The target was small ribosomal subunit protein uS10.

Target sequence: MAFKDTGKTPVEPEVAIHRIRITLTSRNVKSLEKVCADLIRGAKEKNLKVKGPVRMPTKTLRITTRKTPCGEGSKTWDRFQMRIPKRLIDLHSPSEIVKQITSISIEPGVEVEVTIADA

Starting minibinder: GRRRIDWEGVYNDVMDAFREARERGESRFRYPSVVVDEDGNVVDEVIVELEGDDEPWSESEIRQFREFIRELARRQEEEAAHQ

Predicted complex (target, then binder):
């Protein structure tokens, strides 16, 4: 009984490459830009295909109210404003490497969300 | 009694306004909310304005909005302590 040679080289593409989207938001634009730069640098050092940062519209919320109840003399207003700048970074990577890059780039006040698009 | 903004109520109203604006296809809206006193009486109006895209709020954006509301509530308590 002869041993069959399948003719296949045992090449394992063990690491699945995902299309990964990193969404970054922060009320502090300077911190946001720094984290984006660090993430892109880290991705390039690991030879990942990276695209971005893409600037998305900033969400702005304004709350205007009276400082005092009705009945006091002059009308005065309190105004409160919150802006949330948003950036997108797209890359093709194994999820393990993305976890390394994002953990190194974390900065207080910057929220990072990773979305994995399988195809 | 004293005026005291129900910041949790404002948060919920803003989230509802986001959903309503999305249903209408609007990216900006003005949503009046109310100020109540200690007894629950309406004493004023809060005007909320939103600018931005029509995308649903992400978990991270909601967390940052909650932190903003907590900050406003804290300021309110500090101001009340100085009366």
């Amino acid at each position: 009984m002869a041993f069959k040679d399948t003719g296949k080289t045992p090449v394992e593409p063990e690491v699945a490459i995902h299309r990964i989207r990193i969404t970054l938001t922060s009320r502090n634009v300077k911190s946001l830009e720094k984290v984006c730069a660090d993430l892109i640098r880290g991705a390039k050092e690991k030879n990942l295909k990276v695209k971005g940062p893409v600037r998305m519209p900033t969400k702005t919320l304004r709350i205007t109210t009276r400082k005092t109840p009705c009945g006091e003399g002059s009308k005065t207003w309190d105004r409160f404003q919150m802006r949330i700048p948003k950036r997108l970074i797209d890359l093709h990577s194994p999820s393990e490497i993305v976890k390394q890059i994002t953990s190194i780039s974390i900065e207080p006040g910057v929220e990072v969300e990773v979305t994995i698009a399988d195809a | 009694g004293r005026r005291r903004i129900d910041w949790e109520g404002v948060y919920n109203d803003v989230m509802d306004a986001f959903r309503e604006a999305r249903e209408r296809g609007e990216s900006r809206f003005r949503y009046p909310s109310v100020v109540v006193d200690e007894d629950g009486n309406v004493v004023d109006e809060v005007i909320v304005e939103l600018e931005g895209d029509d995308e649903p709020w992400s978990e991270s954006e909601i967390r940052q909005f909650r932190e903003f509301i907590r900050e406003l509530a804290r300021r309110q308590e500090e101001e009340a302590a100085h009366q």

Every structure and effect described here came from a model's predictions, not from measurement.

## Mutant 1: S58R

Against the target, the S58R form was predicted to perform on a par with its parent, the starting design. In a binder loop, arginine reached target T23 and formed a salt bridge with E113, but also approached target K86. Attraction and repulsion may have cancelled, and the parent stayed.

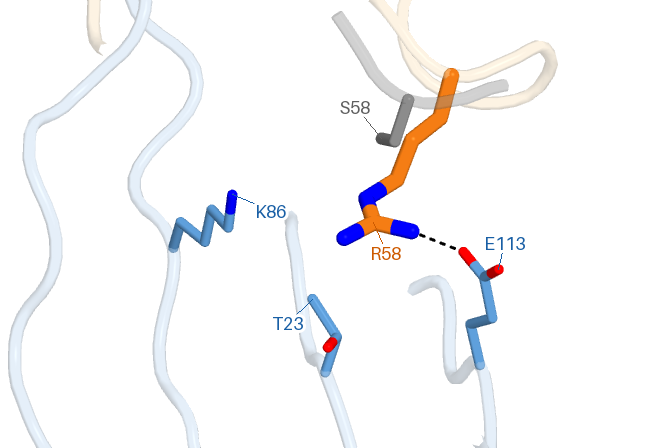
S58R with target T23, K86 and E113; the old side chain is gray, the new one orange and the target's residues blue. Each close-up shows one of several predicted models, with close polar atoms joined by dashes; a bond that most other predictions lack is treated as absent in the text.

## Mutant 2: E71S

With E71S, the modelled binder far outperformed the parent. This second-helix position gave up its salt bridge to target R27, while binder R3 and I5 gained contacts with target D78 and F80, respectively. Perhaps the smaller side chain let the binder settle differently. This mutant became the parent.

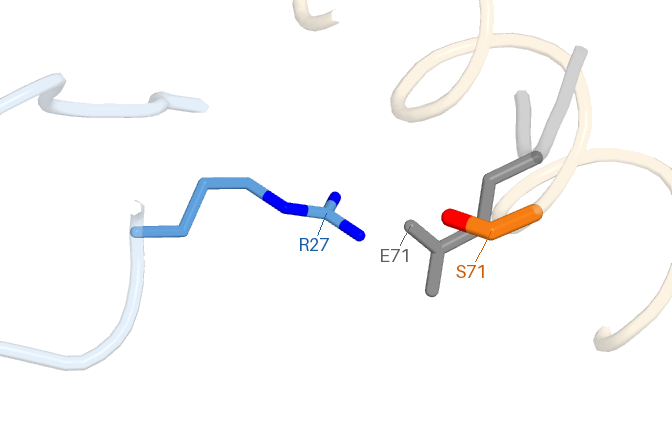
E71S beside target R27.

## Mutant 3: E45K+E51S+D53N

The model said E45K+E51S+D53N greatly weakened the interface. These acidic residues, in the binder's second strand and the following loop, had formed salt bridges with target R66, R62 and K59. All were lost, as was backbone pairing at position 45. Making the binder more positive probably suited this basic surface poorly.

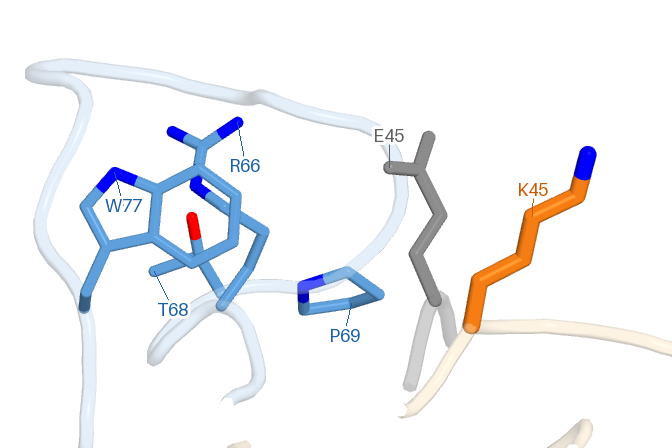
E45K with target R66, T68, P69 and W77.

## Mutant 4: D44N+S60A+F65V

The binder was changed by D44N+S60A+F65V, and predicted binding improved. In the second helix, A60 rested against target E111 and E113, which serine had only grazed, while V65 kept target L61 and M82 but released I84. Strand residue N44 made no lasting contact. No replacement could be credited alone; all three passed into the new parent.

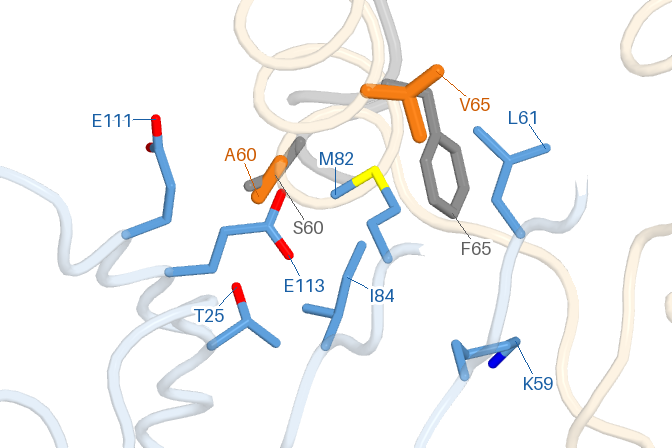
F65V and S60A with target L61, M82, I84, E111 and E113.

## Mutant 5: W57D

Compared with the parent, the binder carrying W57D showed a large loss of predicted affinity. The loop tryptophan had lain across target K59, T60 and L61, whereas aspartate hardly reached K59. Binder Q64 also lost its hydrogen bonds, suggesting that the broad ring helped position the neighboring helix.

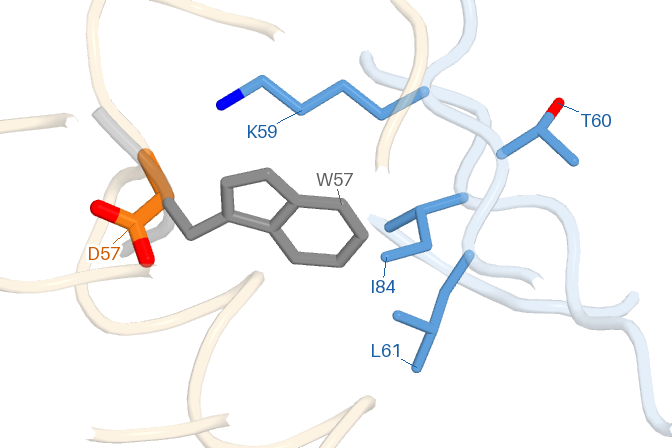
W57D with target K59, T60, L61 and I84.

## Mutant 6: E49Q+W57D+F68N

E49Q+W57D+F68N was expected to weaken the complex severely. Strand residue Q49 kept its backbone bond to target R62, D57 traded the ring's packing for a salt bridge with target K59, and helix residue N68 lost target F80 and Q81. W57D had been costly alone, so the others' share was unclear.

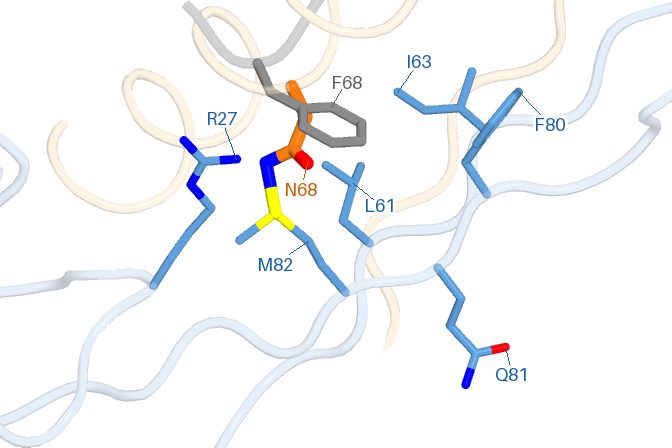
F68N with target R27, L61, F80, Q81 and M82.

## Mutant 7: I5F+I47A+L72F

The I5F+I47A+L72F form performed far worse than the parent in the prediction. Loop residue I5 had touched target T65, D78 and F80; phenylalanine held none of them. Binder A47 preserved its backbone pairing, and F72 added target I63. Binder W7 also left target F80, so the extra bulk may have disturbed that patch.

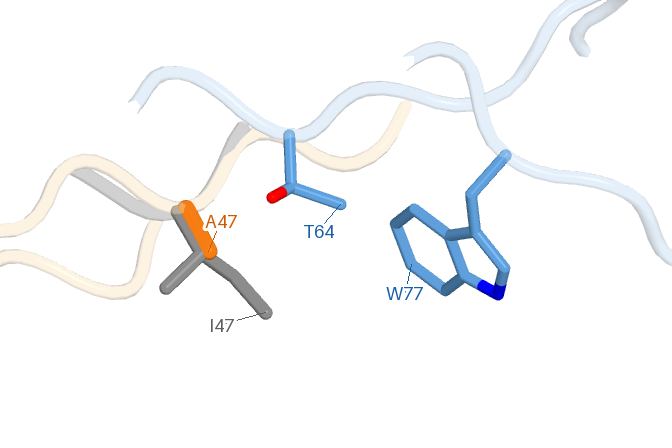
I47A with target T64 and W77.

## Mutant 8: D53A

With D53A, the modelled binder underperformed the parent. The loop aspartate had leaned on target P57 and paired with the charge of K59. Alanine did neither, and binder E55 lost its backbone hydrogen bond to target K59, suggesting a loosened loop.

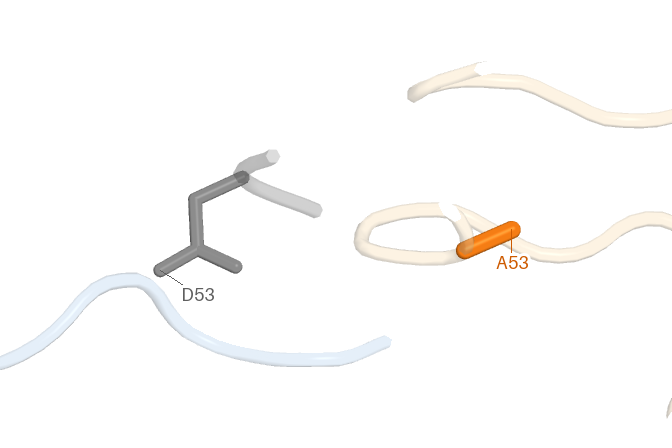
D53A, with the old binder laid onto the new pose and no target residue near enough to draw.

## Mutant 9: V14L+W57V+F68V

The model said V14L+W57V+F68V sharply weakened the interface. In the first helix, L14 lost target I63. Binder V57 only brushed target K59, and V68 exchanged target F80 and Q81 for L61. Valine, although hydrophobic, probably lacked the reach of the aromatic rings.

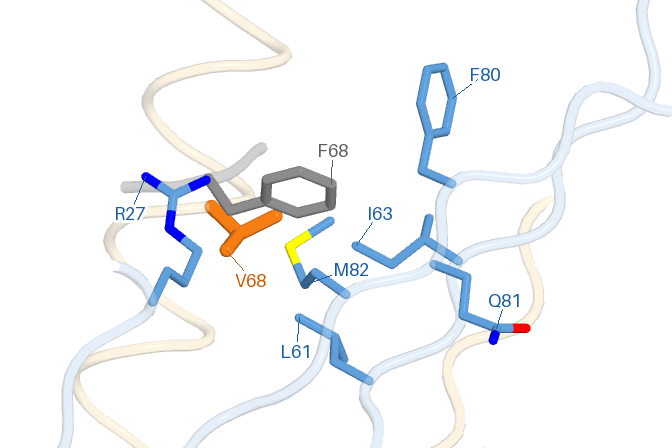
F68V with target R27, L61, F80, Q81 and M82.

## Mutant 10: E45G+Q64V+V65Y

The replacements E45G+Q64V+V65Y brought a large impairment in computed binding. Binder G45 kept its backbone bonds but lost the salt bridge to target R66 and packing against W77. In the helix, V64 could not reproduce glutamine's hydrogen bonds to target T25 and the R27 backbone, while Y65 added bulk without new partners. Any of these might have contributed.

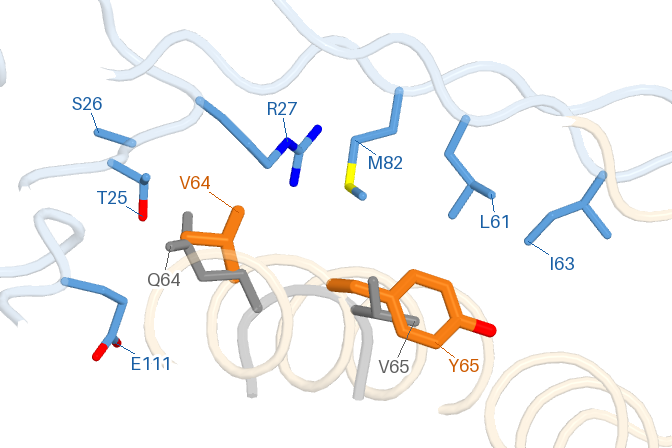
Q64V and V65Y with target T25, R27, L61, M82 and E111.

## Mutant 11: E51G+E61L+I69V

Relative to the parent, E51G+E61L+I69V showed a loss of predicted affinity. Strand residue G51 and helix residue L61 forfeited salt bridges to target R62 and K59, respectively, while binder position 69 stayed peripheral. Again, removing acids from this basic surface was a plausible cause.

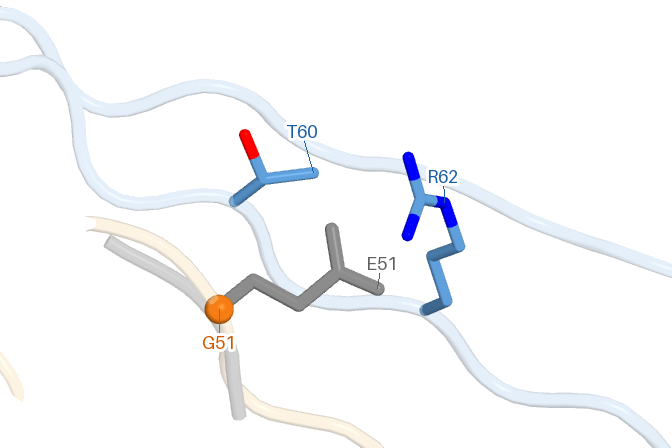
E51G with target T60 and R62.

## Mutant 12: I47S+W57Y+E61W

I47S+W57Y+E61W was expected to leave the complex much weaker. Binder S47 still paired with target T64, but Y57 made no stable contact. Binder W61 spread over target K59, L61, M82 and I84 at the price of a salt bridge. That wider packing apparently could not offset the losses.

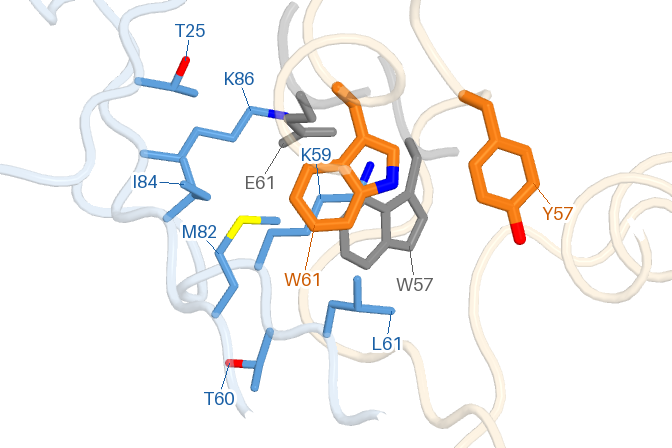
E61W and W57Y with target K59, T60, L61, M82 and I84.

## Mutant 13: V46I+L50F+W57Y

The V46I+L50F+W57Y form was predicted to perform worse than the parent. The enlarged strand residues gained packing, I46 against target I63 and T65, and F50 against target L61. Yet Y57 retained only target K59, suggesting that even another aromatic was an incomplete substitute for tryptophan.

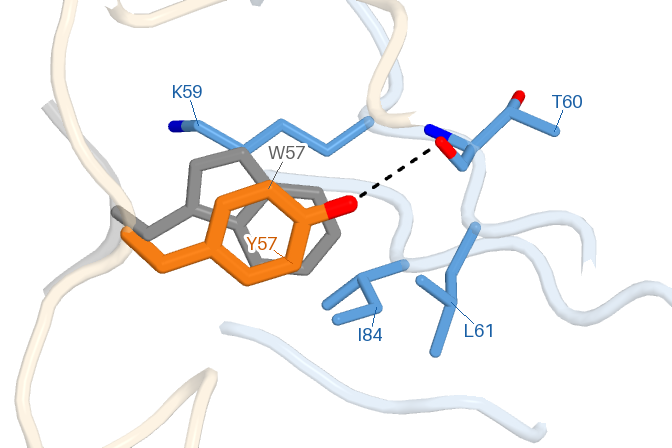
W57Y with target K59, T60, L61 and I84.

## Mutant 14: W7Y+E61Q+L72V

With W7Y+E61Q+L72V, the modelled binder fell far short of the parent. First-helix residue Y7 lost target F80, as did nearby I5, although binder V72 still reached it. Neutral Q61 touched target K59 without a salt bridge. Both thinner hydrophobic cover and the missing charge may have mattered.

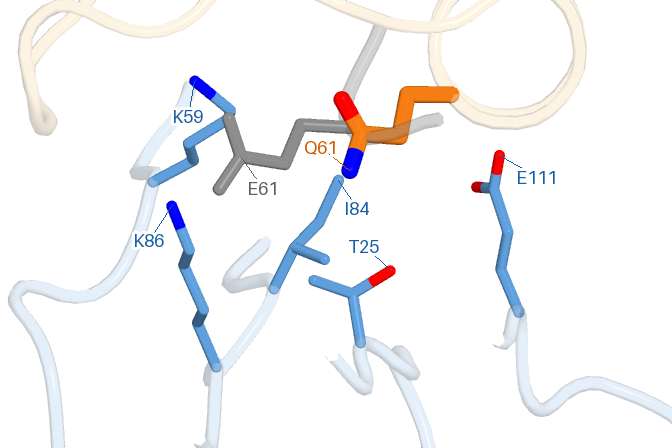
E61Q with target K59, I84 and K86.

## Mutant 15: D53S

The model said D53S left the interface about as strong, and the parent stayed. Serine lost the salt bridge but remained against target K59, to which binder P56 gained a backbone hydrogen bond. Given alanine's result, this loop position seemed to need a small polar group more than a charge.

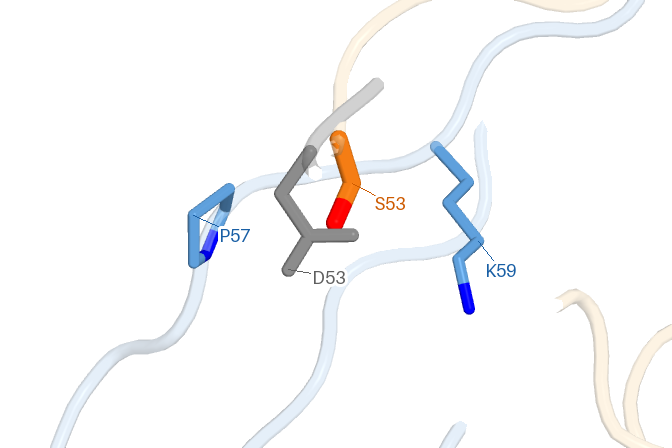
D53S with target P57 and K59.

## Mutant 16: V65I

The binder was changed by V65I, and predicted binding suffered. Both helix side chains touched target L61 and M82, so the contacts did not explain the result. Isoleucine's extra carbon may simply have fitted less comfortably.

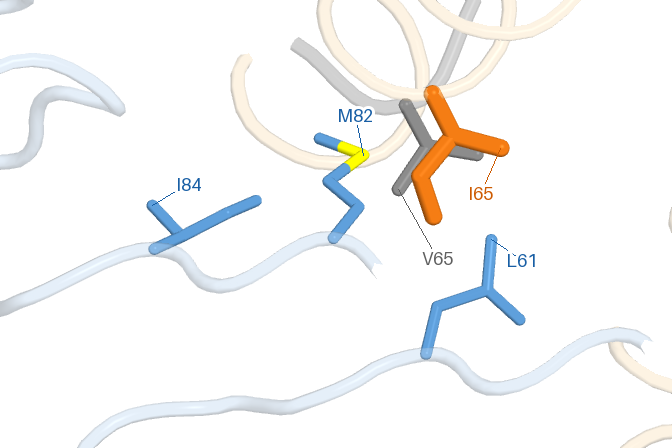
V65I with target L61, M82 and I84.

## Mutant 17: Y11E+N44Y+P56L

Next to the parent, Y11E+N44Y+P56L showed lower computed affinity. Helix position 11 and loop position 56 had little or no target contact before or after. Strand residue Y44 gained target T65 and K67, but binder I5 and E45 lost contacts with T65, so tyrosine may have displaced its neighbors.

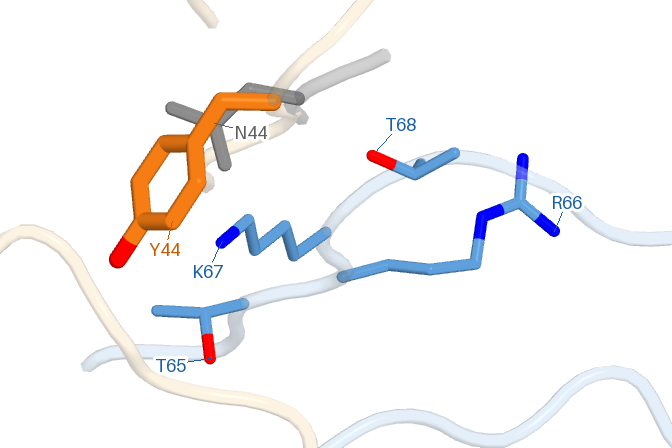
N44Y with target T65, R66, K67 and T68.

## Mutant 18: N44D+E45W+F68M

N44D+E45W+F68M was expected to weaken the complex greatly. Binder D44 only skimmed target K67, and W45 lay against target R66 without the salt bridge. Binder M68 missed target F80 and Q81, as asparagine and valine had. Losing the acid and the flat ring probably contributed, though neither was tested alone.

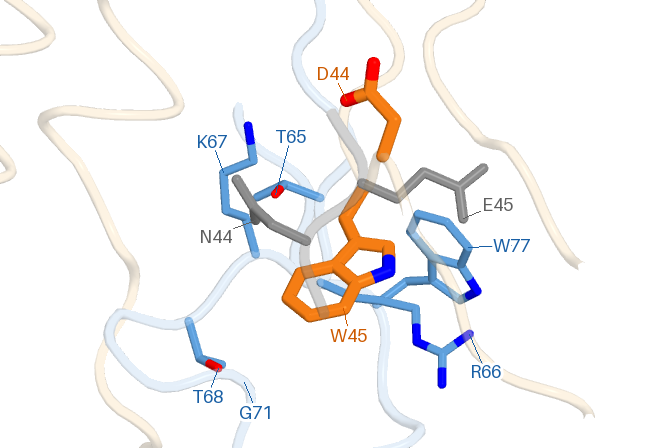
E45W and N44D with target T65, R66, K67 and W77.

## What the predictions favored

The best design was mutant 4, carrying D44N+S60A+F65V+E71S. It ranked far above the start, with a confidently predicted interface.

Final sequence: GRRRIDWEGVYNDVMDAFREARERGESRFRYPSVVVDEDGNVVNEVIVELEGDDEPWSEAEIRQVREFIRSLARRQEEEAAHQ

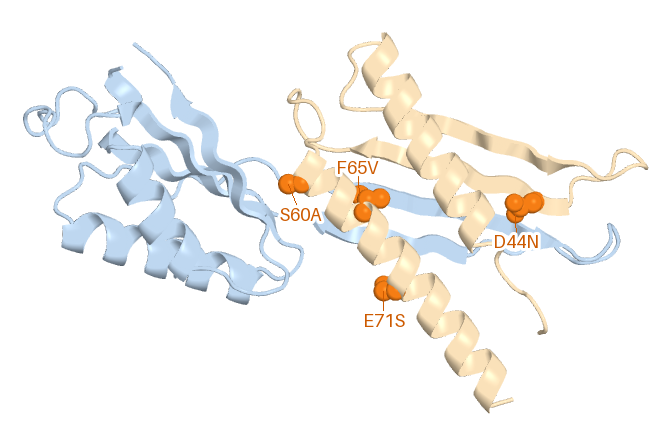
The final complex, with the target pale blue, the binder pale orange and side chains that differ from the start as orange spheres.

The predictions favored a binder strand whose residues 45, 47, 49 and 51 paired with the target's backbone from R66 to T60. Acidic E45, E51 and E61 matched target R66, R62 and K59, while binder position 53 accepted aspartate or serine but fared worse with alanine.

Among the packing residues, tryptophan at 57 had the clearest support. Evidence from combined replacements also favored binder I5, W7 and F68 around target F80, and Q64 for hydrogen bonds to target T25 and R27. Compact side chains suited the second helix at 71 (serine), at 65 (valine) and possibly at 60 (alanine).

The changes to avoid were shrinking the aromatic anchors, stripping acids from the strand where they met target arginines, and enlarging position 65. Extra contacts alone were no guarantee: the binder was predicted to do far better with serine at 71 than with a salt-bridging glutamate.